Antibody design against a helical patch of a putative Bacteroides alcohol dehydrogenase

How can an antibody grip a surface that is both greasy and charged? This site, on a putative alcohol dehydrogenase from Bacteroides, is largely helical and mixes hydrophobic side chains with glutamates and basic residues. Covering the hydrophobic ones releases water favourably, but burying a charge without a partner is costly.

The target sequence, possibly a single domain: MDTILLARFQSDYRANLLCSVLKNEGIESFKRNENSATVLAGLPGFEIEVYVFDKDYERAKEIYAEGFPDAAQ

The starting antibody Fv: VH: EVQLVESGGGLVKPGGSLKLSCAASGFTFSDYGMSWVRQSPEKRLEWVATISRVRGRQYYPDSVKGRFTISRDNAKNTLYLQMSSLRSDDTAIYYCTRIDFFFLKFDYWGQGTILTVSS VL: DIVVTQSPKFMSTSAGDRVSITCKARQDTNNFLNWYQQKPGQSPKLLIYRASERNTGVPDRFTGSGSGTDFTLTISSVQSEDVADYFCQQMTLRSSTFGAGTKLELK

Computed backbone of the complex, before any changes:
Amino acid sequence: MDTILLARFQSDYRANLLCSVLKNEGIESFKRNENSATVLAGLPGFEIEVYVFDKDYERAKEIYAEGFPDAAQ
Amino acid sequence: EVQLVESGGGLVKPGGSLKLSCAASGFTFSDYGMSWVRQSPEKRLEWVATISRVRGRQYYPDSVKGRFTISRDNAKNTLYLQMSSLRSDDTAIYYCTRIDFFFLKFDYWGQGTILTVSS
Amino acid sequence: DIVVTQSPKFMSTSAGDRVSITCKARQDTNNFLNWYQQKPGQSPKLLIYRASERNTGVPDRFTGSGSGTDFTLTISSVQSEDVADYFCQQMTLRSSTFGAGTKLELK
């Protein structure tokens, strides 16, 4: 598979913010609305997933951790 | 209350070196990236260094790359800027700033410390 | 680095007037465009971030607008305490560039 799940959000705003930061770093990202949160995160209801290409995953993880503190822990 | 207090400015001859400090209080220092921004006598603002919070990555514009080094001591809540090979166009007020990496903004600024580079 | 061009450089206006300051970026900023106010003798203070979000404590008369490459700071009714220099800033994780500034004075 060419893409890897980077992060999950309950907010379209936060997902779009991450995608915008990744775009500024030259990293392509893809959003997916996931109805079955129990498969990916065990969360009820609607969830927004952000994917990146596997070649960008390590850099994208660092960017995510830098701007989204909960992920760094 | 968030406070950032710069110190260490002064008069230096061209080619000289100087180290600036910024004492931080009122927040968890290690949770934030930090930057230095300078303001010229003509009031132009120029970003000169950033250090990230997660891996301590250092970023510089070409105007100072190789001459300036940003560093931090999280145990002392202190940000530093080591400057070398100083030139007259480095004359400025140097501000310490806190970065909110979630929104990409400089949300708090210190009062500044003055560097003058003159013969 | 994304160059930003700010205009006008200088503005003289009357209290109560509506004024606008523009900032143009050479490339799409993904709306990471901020505005700062610097009053005489003070350090800059954040007014607006992400093009249109007011920072805490910023009066409603300050409005940021625009997207992509073209951005505007509007003061809907200028007051005496708004005499300051105003700067736009484009920012990424790795760099930042500031506009050249706009000096706002009252007549």

All structures and binding effects here, however plausible, are predictions rather than measurements. Numbering runs sequentially along each chain. Antibody residues are marked VH or VL, and unmarked residues belong to the target. Each variant is built on, and compared with, the best design so far.

1. VH F106, in CDR-H3, makes no lasting contact with the target. What's the verdict on VH F106D? Prediction: neutral, with binding essentially unchanged. Aspartate makes no lasting contact either, which probably explains why so different a side chain is tolerated. The starting design stays.

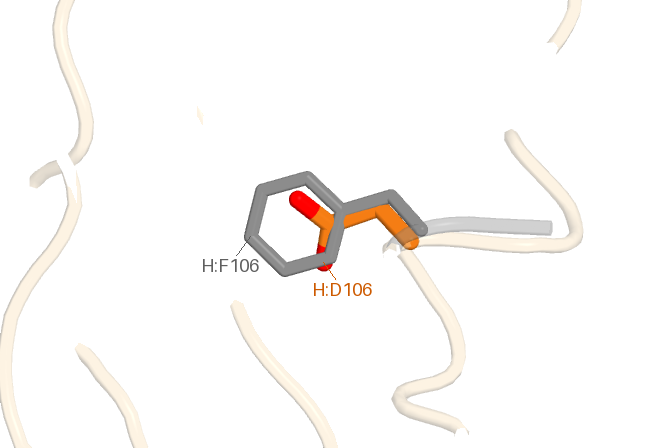
VH F106D, with no target residue near enough to draw; close-ups show old side chains in gray, new ones in orange and target residues in blue. Each close-up shows one of several predicted models, with close polar atoms joined by dashes; the text goes by what most predictions agree on, which may be fewer bonds.

2. VL N30, in CDR-L1, lies against K23 and N24 and hydrogen-bonds to N24. What does VL N30L do to binding? Prediction: it enhances binding. Leucine gives up the hydrogen bond and rests on S20 and K23. In this setting, nonpolar contact with the lysine's hydrocarbon stem may outweigh an exposed hydrogen bond. This becomes the best design so far.

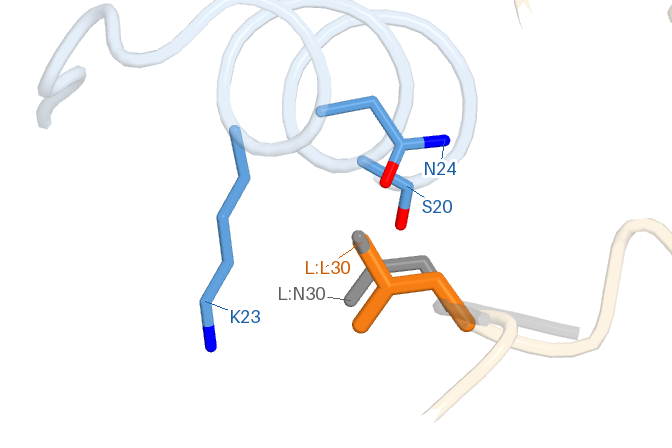
VL N30L with target S20, K23 and N24.

3. VH R53, in CDR-H2, touches E66 and P69 and hydrogen-bonds to the backbone of A65 and E66. VH F102, in CDR-H3, covers R14, L17, G67 and F68. Will VH R53Q/F102V bind worse? Prediction: yes, worse. Glutamine holds only E66, valine misses R14, and the salt bridge from VH R55 to E62 disappears. Smaller side chains may cover the site less well, though neither mutation can be blamed separately. Both are dropped.

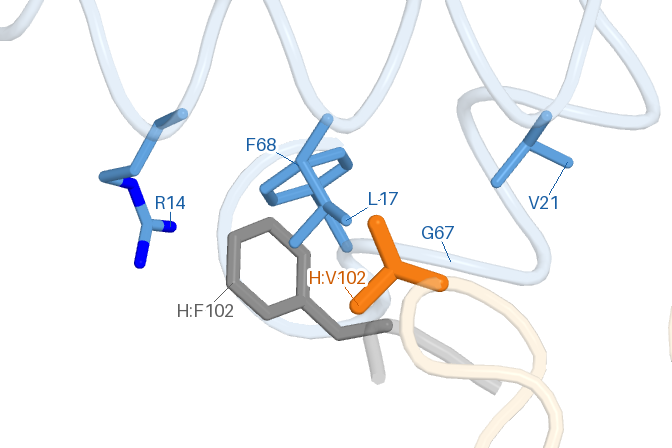
VH F102V with target R14, L17, V21, G67 and F68.

4. VH D31 grazes P69, VL T29 has no stable contact, VL F32 covers L17, S20 and V21, and VL T92 touches N24. After VH D31M with VL T29N/F32S/T92S, does binding go down? Prediction: yes, it goes down. The methionine meets P69 and the asparagine hydrogen-bonds to S20 and N24, but both serines lose touch with the target. The added contacts may not repay the loss of an aromatic cover, and the variant is set aside.

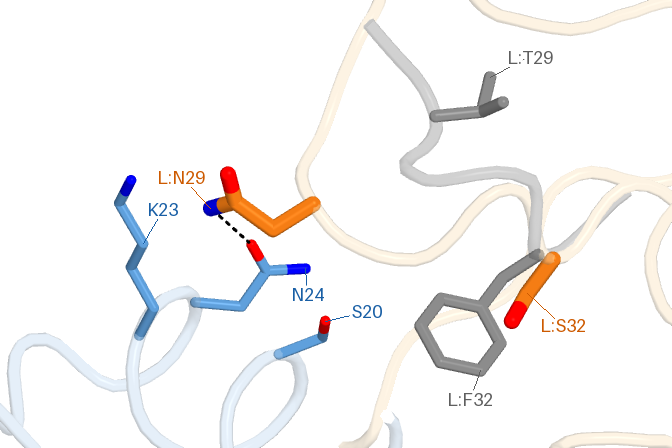
VL T29N/F32S with target S20, K23 and N24, the old binder laid onto the new pose.

5. VL E53, in CDR-L2, only brushes Y13. How does VL E53Y fare? Prediction: unfavourably, with weaker binding. The new tyrosine does settle against Y13, so the contacts do not explain the loss. The design from variant 2 remains in place.

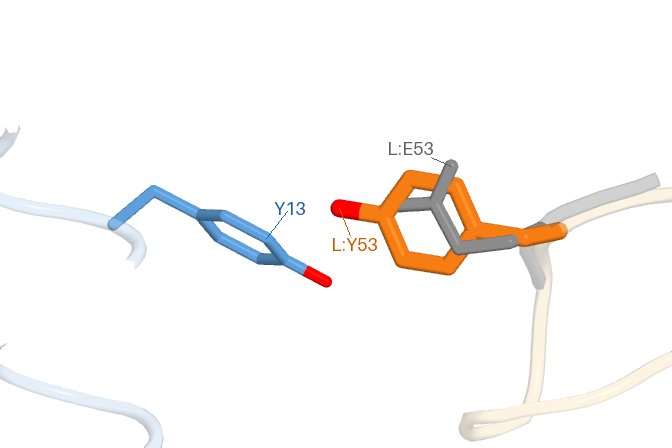
VL E53Y with target Y13.

6. VH G33 and VH F106 make no lasting contact, while VH S52 skims E66 and VL M91 skims N24. What follows from VH G33R/S52T/F106D with VL M91Q? Prediction: enhanced binding. The arginine, in CDR-H1, forms a salt bridge with E66, the threonine leans on that same glutamate, and the glutamine makes a backbone hydrogen bond with N24. VH F101 also spreads onto V21, I63 and G67.

Pairing an acid beside a well-covered hydrophobic patch is a plausible reason, but no single mutation can claim the gain. The aspartate, neutral on its own earlier, still has no partner on the target. All four mutations are carried forward.

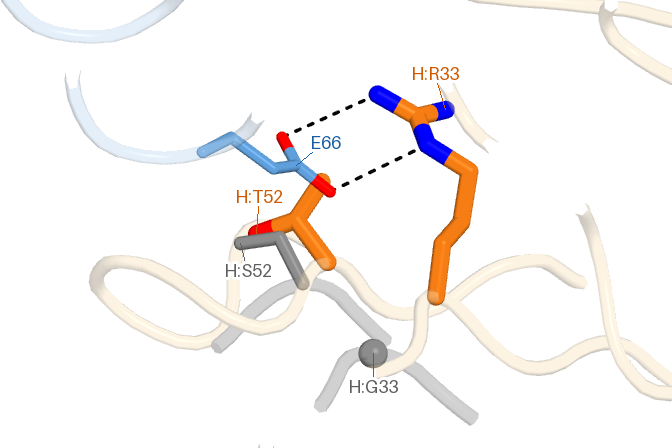
VH S52T/G33R with target E66.

7. VL L30 now touches K23, and VL E53 has no stable contact. Is VL L30N/E53Y going to bind worse? Prediction: no, better. The restored asparagine still touches K23, and the tyrosine makes no lasting contact. VH R33 adds packing against E66, while VH R53 loses its hydrogen bonds to A65 and E66. These shifts offer no clear explanation. Each mutation runs against its earlier result, so context probably matters. Both enter the best design so far.

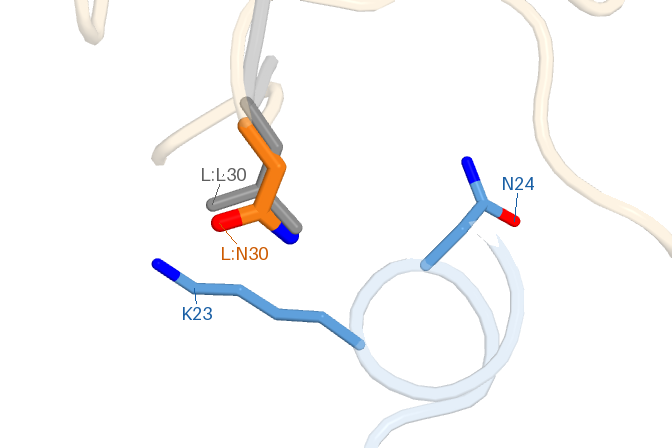
VL L30N with target K23 and N24.

8. VH F101 covers V21, I63, E66 and G67, and VH F102 covers L17, V21, G67 and F68. VL F32 meets S20 and N24, and VL T92 grazes N24. Does binding fall after VH F101W/F102Y with VL F32I/T92H? Prediction: yes, it falls sharply. No reliable bound arrangement emerges, so new contacts cannot be read. A larger ring and an added hydroxyl may fit the hydrophobic patch poorly, though the VL mutations could also be responsible. None is kept.

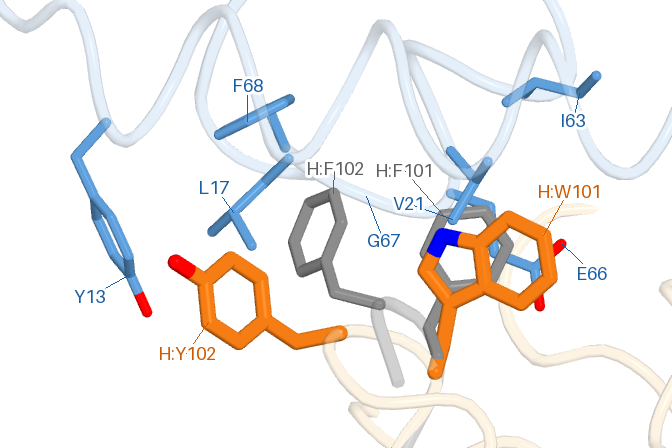
VH F102Y/F101W with target Y13, L17, V21, I63, E66, G67 and F68, the variant laid onto the earlier design's pose.

9. VH R57 forms a salt bridge with E62, and VL R94 forms one with E25. Both sit near the like-charged R59, which VH Y59 brushes, and VH F101 lies on the hydrophobic patch. What's the verdict on VH R57T/Y59N/F101L with VL R94S? Prediction: strongly unfavourable, with much weaker binding. The complex cannot be placed with confidence. Removing two salt bridges and a central ring probably costs more than any relief of repulsion from R59. The variant is discarded.

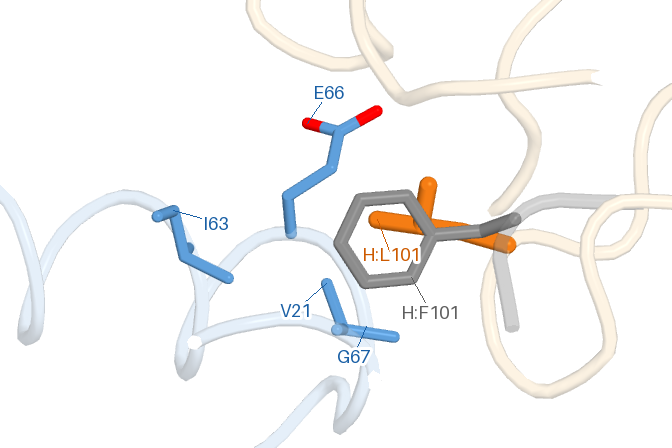
VH F101L with target V21, I63, E66 and G67.

10. VH S30, in CDR-H1, has no stable contact, and VL N30 touches K23. What is the consequence of VH S30E with VL N30L? Prediction: roughly unaltered binding. The glutamate finds no partner, and leucine simply takes over the K23 contact. VH R53 regains its hydrogen bonds as VH R33 loses packing on E66, perhaps an even trade. The design from variant 7 stays.

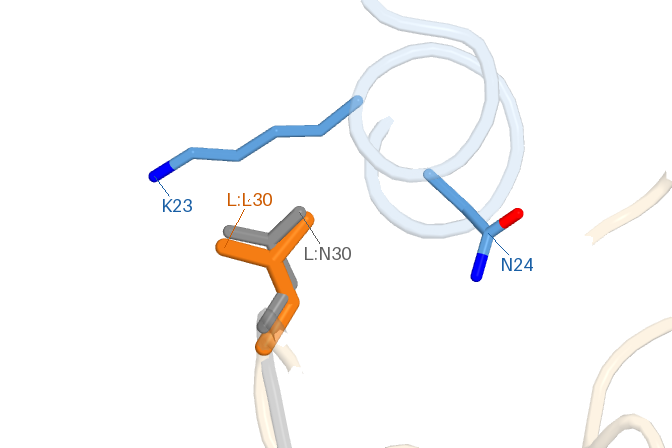
VL N30L with target K23 and N24.

11. VH D100, in CDR-H3, makes no lasting contact, and VL N30 rests on K23. Will VH D100A with VL N30L bind worse? Prediction: no, about equally. Alanine also stays clear of the target, leucine keeps K23, and the same trade around E66 appears. The aspartate's charge seems to contribute little. Neither mutation is adopted.

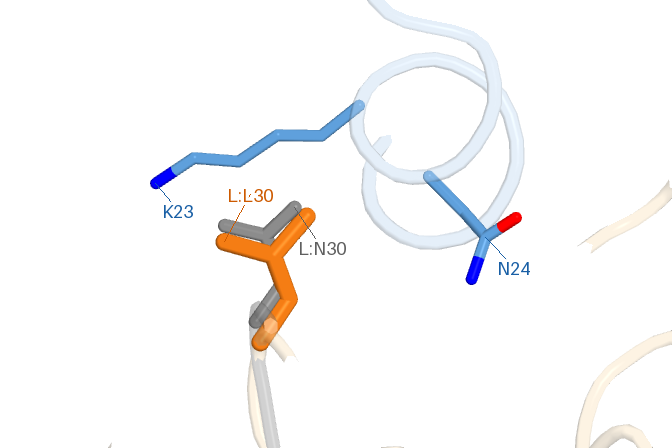
VL N30L beside target K23 and N24.

12. VH K105, also in CDR-H3, has no stable contact. After VH K105T, does binding go down? Prediction: no, it stays about level. Threonine does not engage the target either, and VH R53 again gains hydrogen bonds while VH R33 loses packing. The lysine is probably too far from a partner to matter. The best design so far is retained.

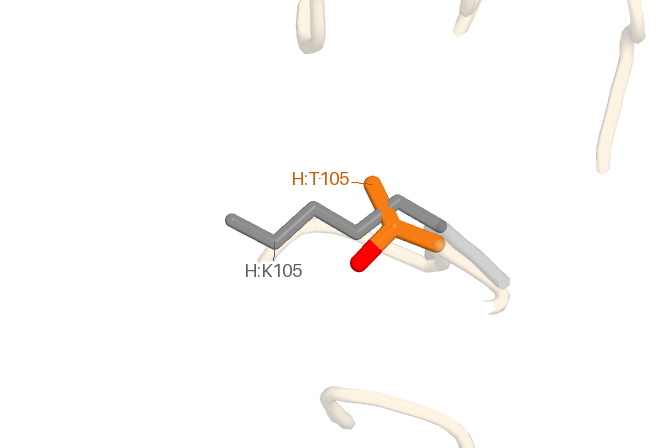
VH K105T, with no target residue close enough to draw.

13. VH V54, in CDR-H2, leans on E66, and VL N30 on K23. How does VH V54T with VL N30L fare? Prediction: neutral, with little change in binding. Threonine loses the E66 contact, leucine holds K23, and VH R57 now touches R59. With other residues still surrounding E66, the valine's contact may be dispensable. The variant is not taken forward.

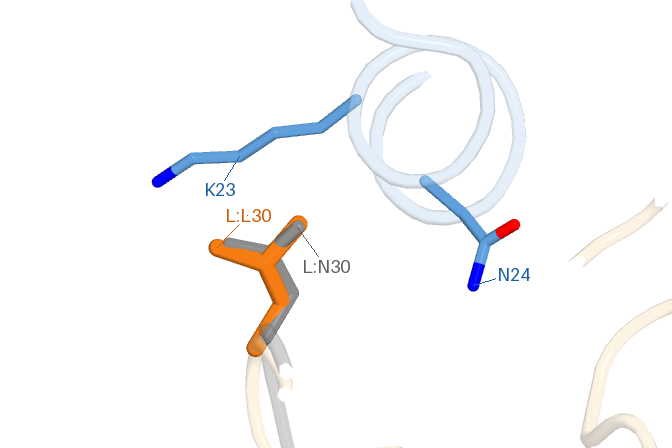
VL N30L next to target K23 and N24.

14. VH R57 pairs with E62, VL R94 pairs with E25, and VH F102 covers the hydrophobic patch. VL L93, in CDR-L3, touches E25 and I63 and makes a backbone hydrogen bond with N24. What do VH R57K/F102D and VL L93I/R94W do together? Prediction: they greatly reduce binding. The antibody docks differently, with the lysine pairing with E66 and the aspartate with R14. The isoleucine takes over L17, V21, G67 and F68, and the tryptophan meets V21 and E66. Placing a charge on the patch while removing the partner of E25 may undo the original fit. All four are dropped.

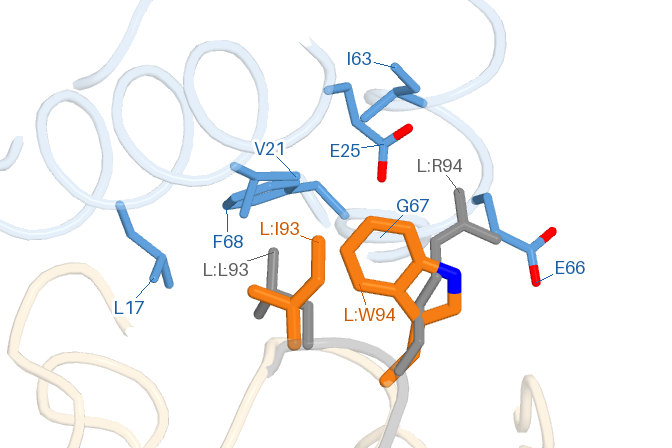
VL L93I/R94W with target L17, V21, E25, I63, E66, G67 and F68, the old binder laid onto the new pose.

15. VH F102 covers L17, V21, G67 and F68, VL F32 meets S20 and N24, VL R50 hydrogen-bonds to S20, and VL L93 contacts N24, E25 and I63. Is VH F102V with VL F32H/R50N/L93K going to bind worse? Prediction: yes, far worse. There is no trustworthy pose to inspect. Shrinking one hydrophobic side chain and making two others polar plausibly removes too much nonpolar contact, though the individual effects are unknown. The variant is discarded.

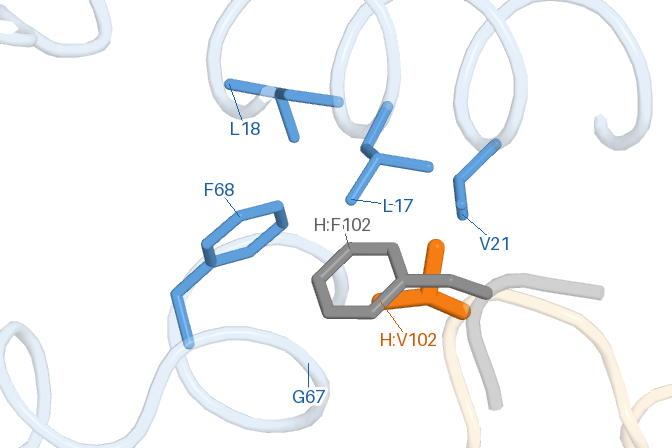
VH F102V with target L17, L18, V21, G67 and F68.

16. VH K105 has no lasting contact, and VL N30 touches K23. Does binding drop when VH K105T is joined by VL N30L? Prediction: no, it holds about level. The contacts resemble those of variant 12, with leucine now on K23. That comparison suggests asparagine and leucine are interchangeable at VL position 30 in this background. Neither mutation is kept.

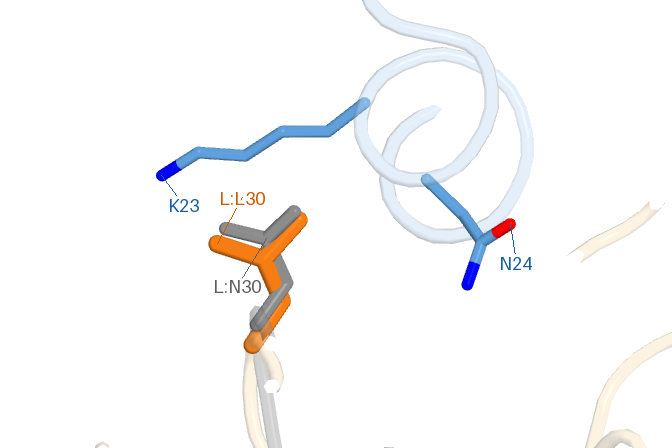
VL N30L alongside target K23 and N24.

17. VH R53 rests on E66 and P69, while VL L93 touches E25 and I63 and makes its backbone hydrogen bond with N24. What's the verdict on VH R53K with VL L93P? Prediction: strongly unfavourable, with much weaker binding. Lysine hydrogen-bonds to E66 but leaves P69. Proline touches V21 and E25, losing I63 and the N24 bond. It lacks a backbone NH and restricts loop shape, so it may distort CDR-L3, although the lysine could share the blame. Both are dropped.

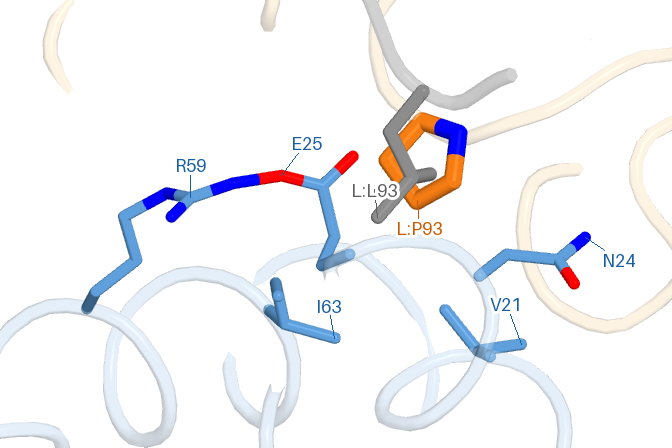
VL L93P with target V21, N24, E25, R59 and I63.

The best design overall comes from variant 7 and carries VH G33R/S52T/F106D with VL E53Y/M91Q, with VL position 30 back at its original asparagine. It is predicted to bind far better than the start, with moderate confidence in the modelled interface.

Its sequence: VH: EVQLVESGGGLVKPGGSLKLSCAASGFTFSDYRMSWVRQSPEKRLEWVATITRVRGRQYYPDSVKGRFTISRDNAKNTLYLQMSSLRSDDTAIYYCTRIDFFFLKDDYWGQGTILTVSS VL: DIVVTQSPKFMSTSAGDRVSITCKARQDTNNFLNWYQQKPGQSPKLLIYRASYRNTGVPDRFTGSGSGTDFTLTISSVQSEDVADYFCQQQTLRSSTFGAGTKLELK

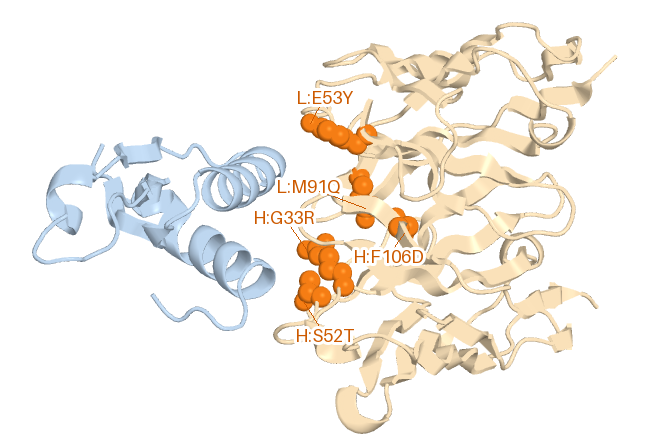
The whole final complex, with the target in pale blue, the binder in pale orange and side chains that differ from the start as orange spheres.

So what does this target want? The predictions favour a hydrophobic centre, with phenylalanines at VH 101, 102 and 103 covering L17, V21, I63, G67 and F68, and VL L93 reaching I63. Around it they favour arginines facing the acids: VH R33 to E66, VH R57 to E62 and VL R94 to E25. VH T52 and VH R53 add packing on E66. Along S20 and N24, the favoured design uses the ring of VL F32 and hydrogen bonds from VL R50, VL Q91 and the backbone of VL L93.

The predictions tolerate the changes tried at VH 30, 54, 100, 105 and 106, while the choices at VL 30 and 53 appear to depend on context. They disfavour variants that resize or polarise the central hydrophobic residues, replace VH R53 or the salt-bridging arginines, or put proline at VL 93. Those warnings all come from combined mutations, so they apply more firmly to the combinations than to any single residue.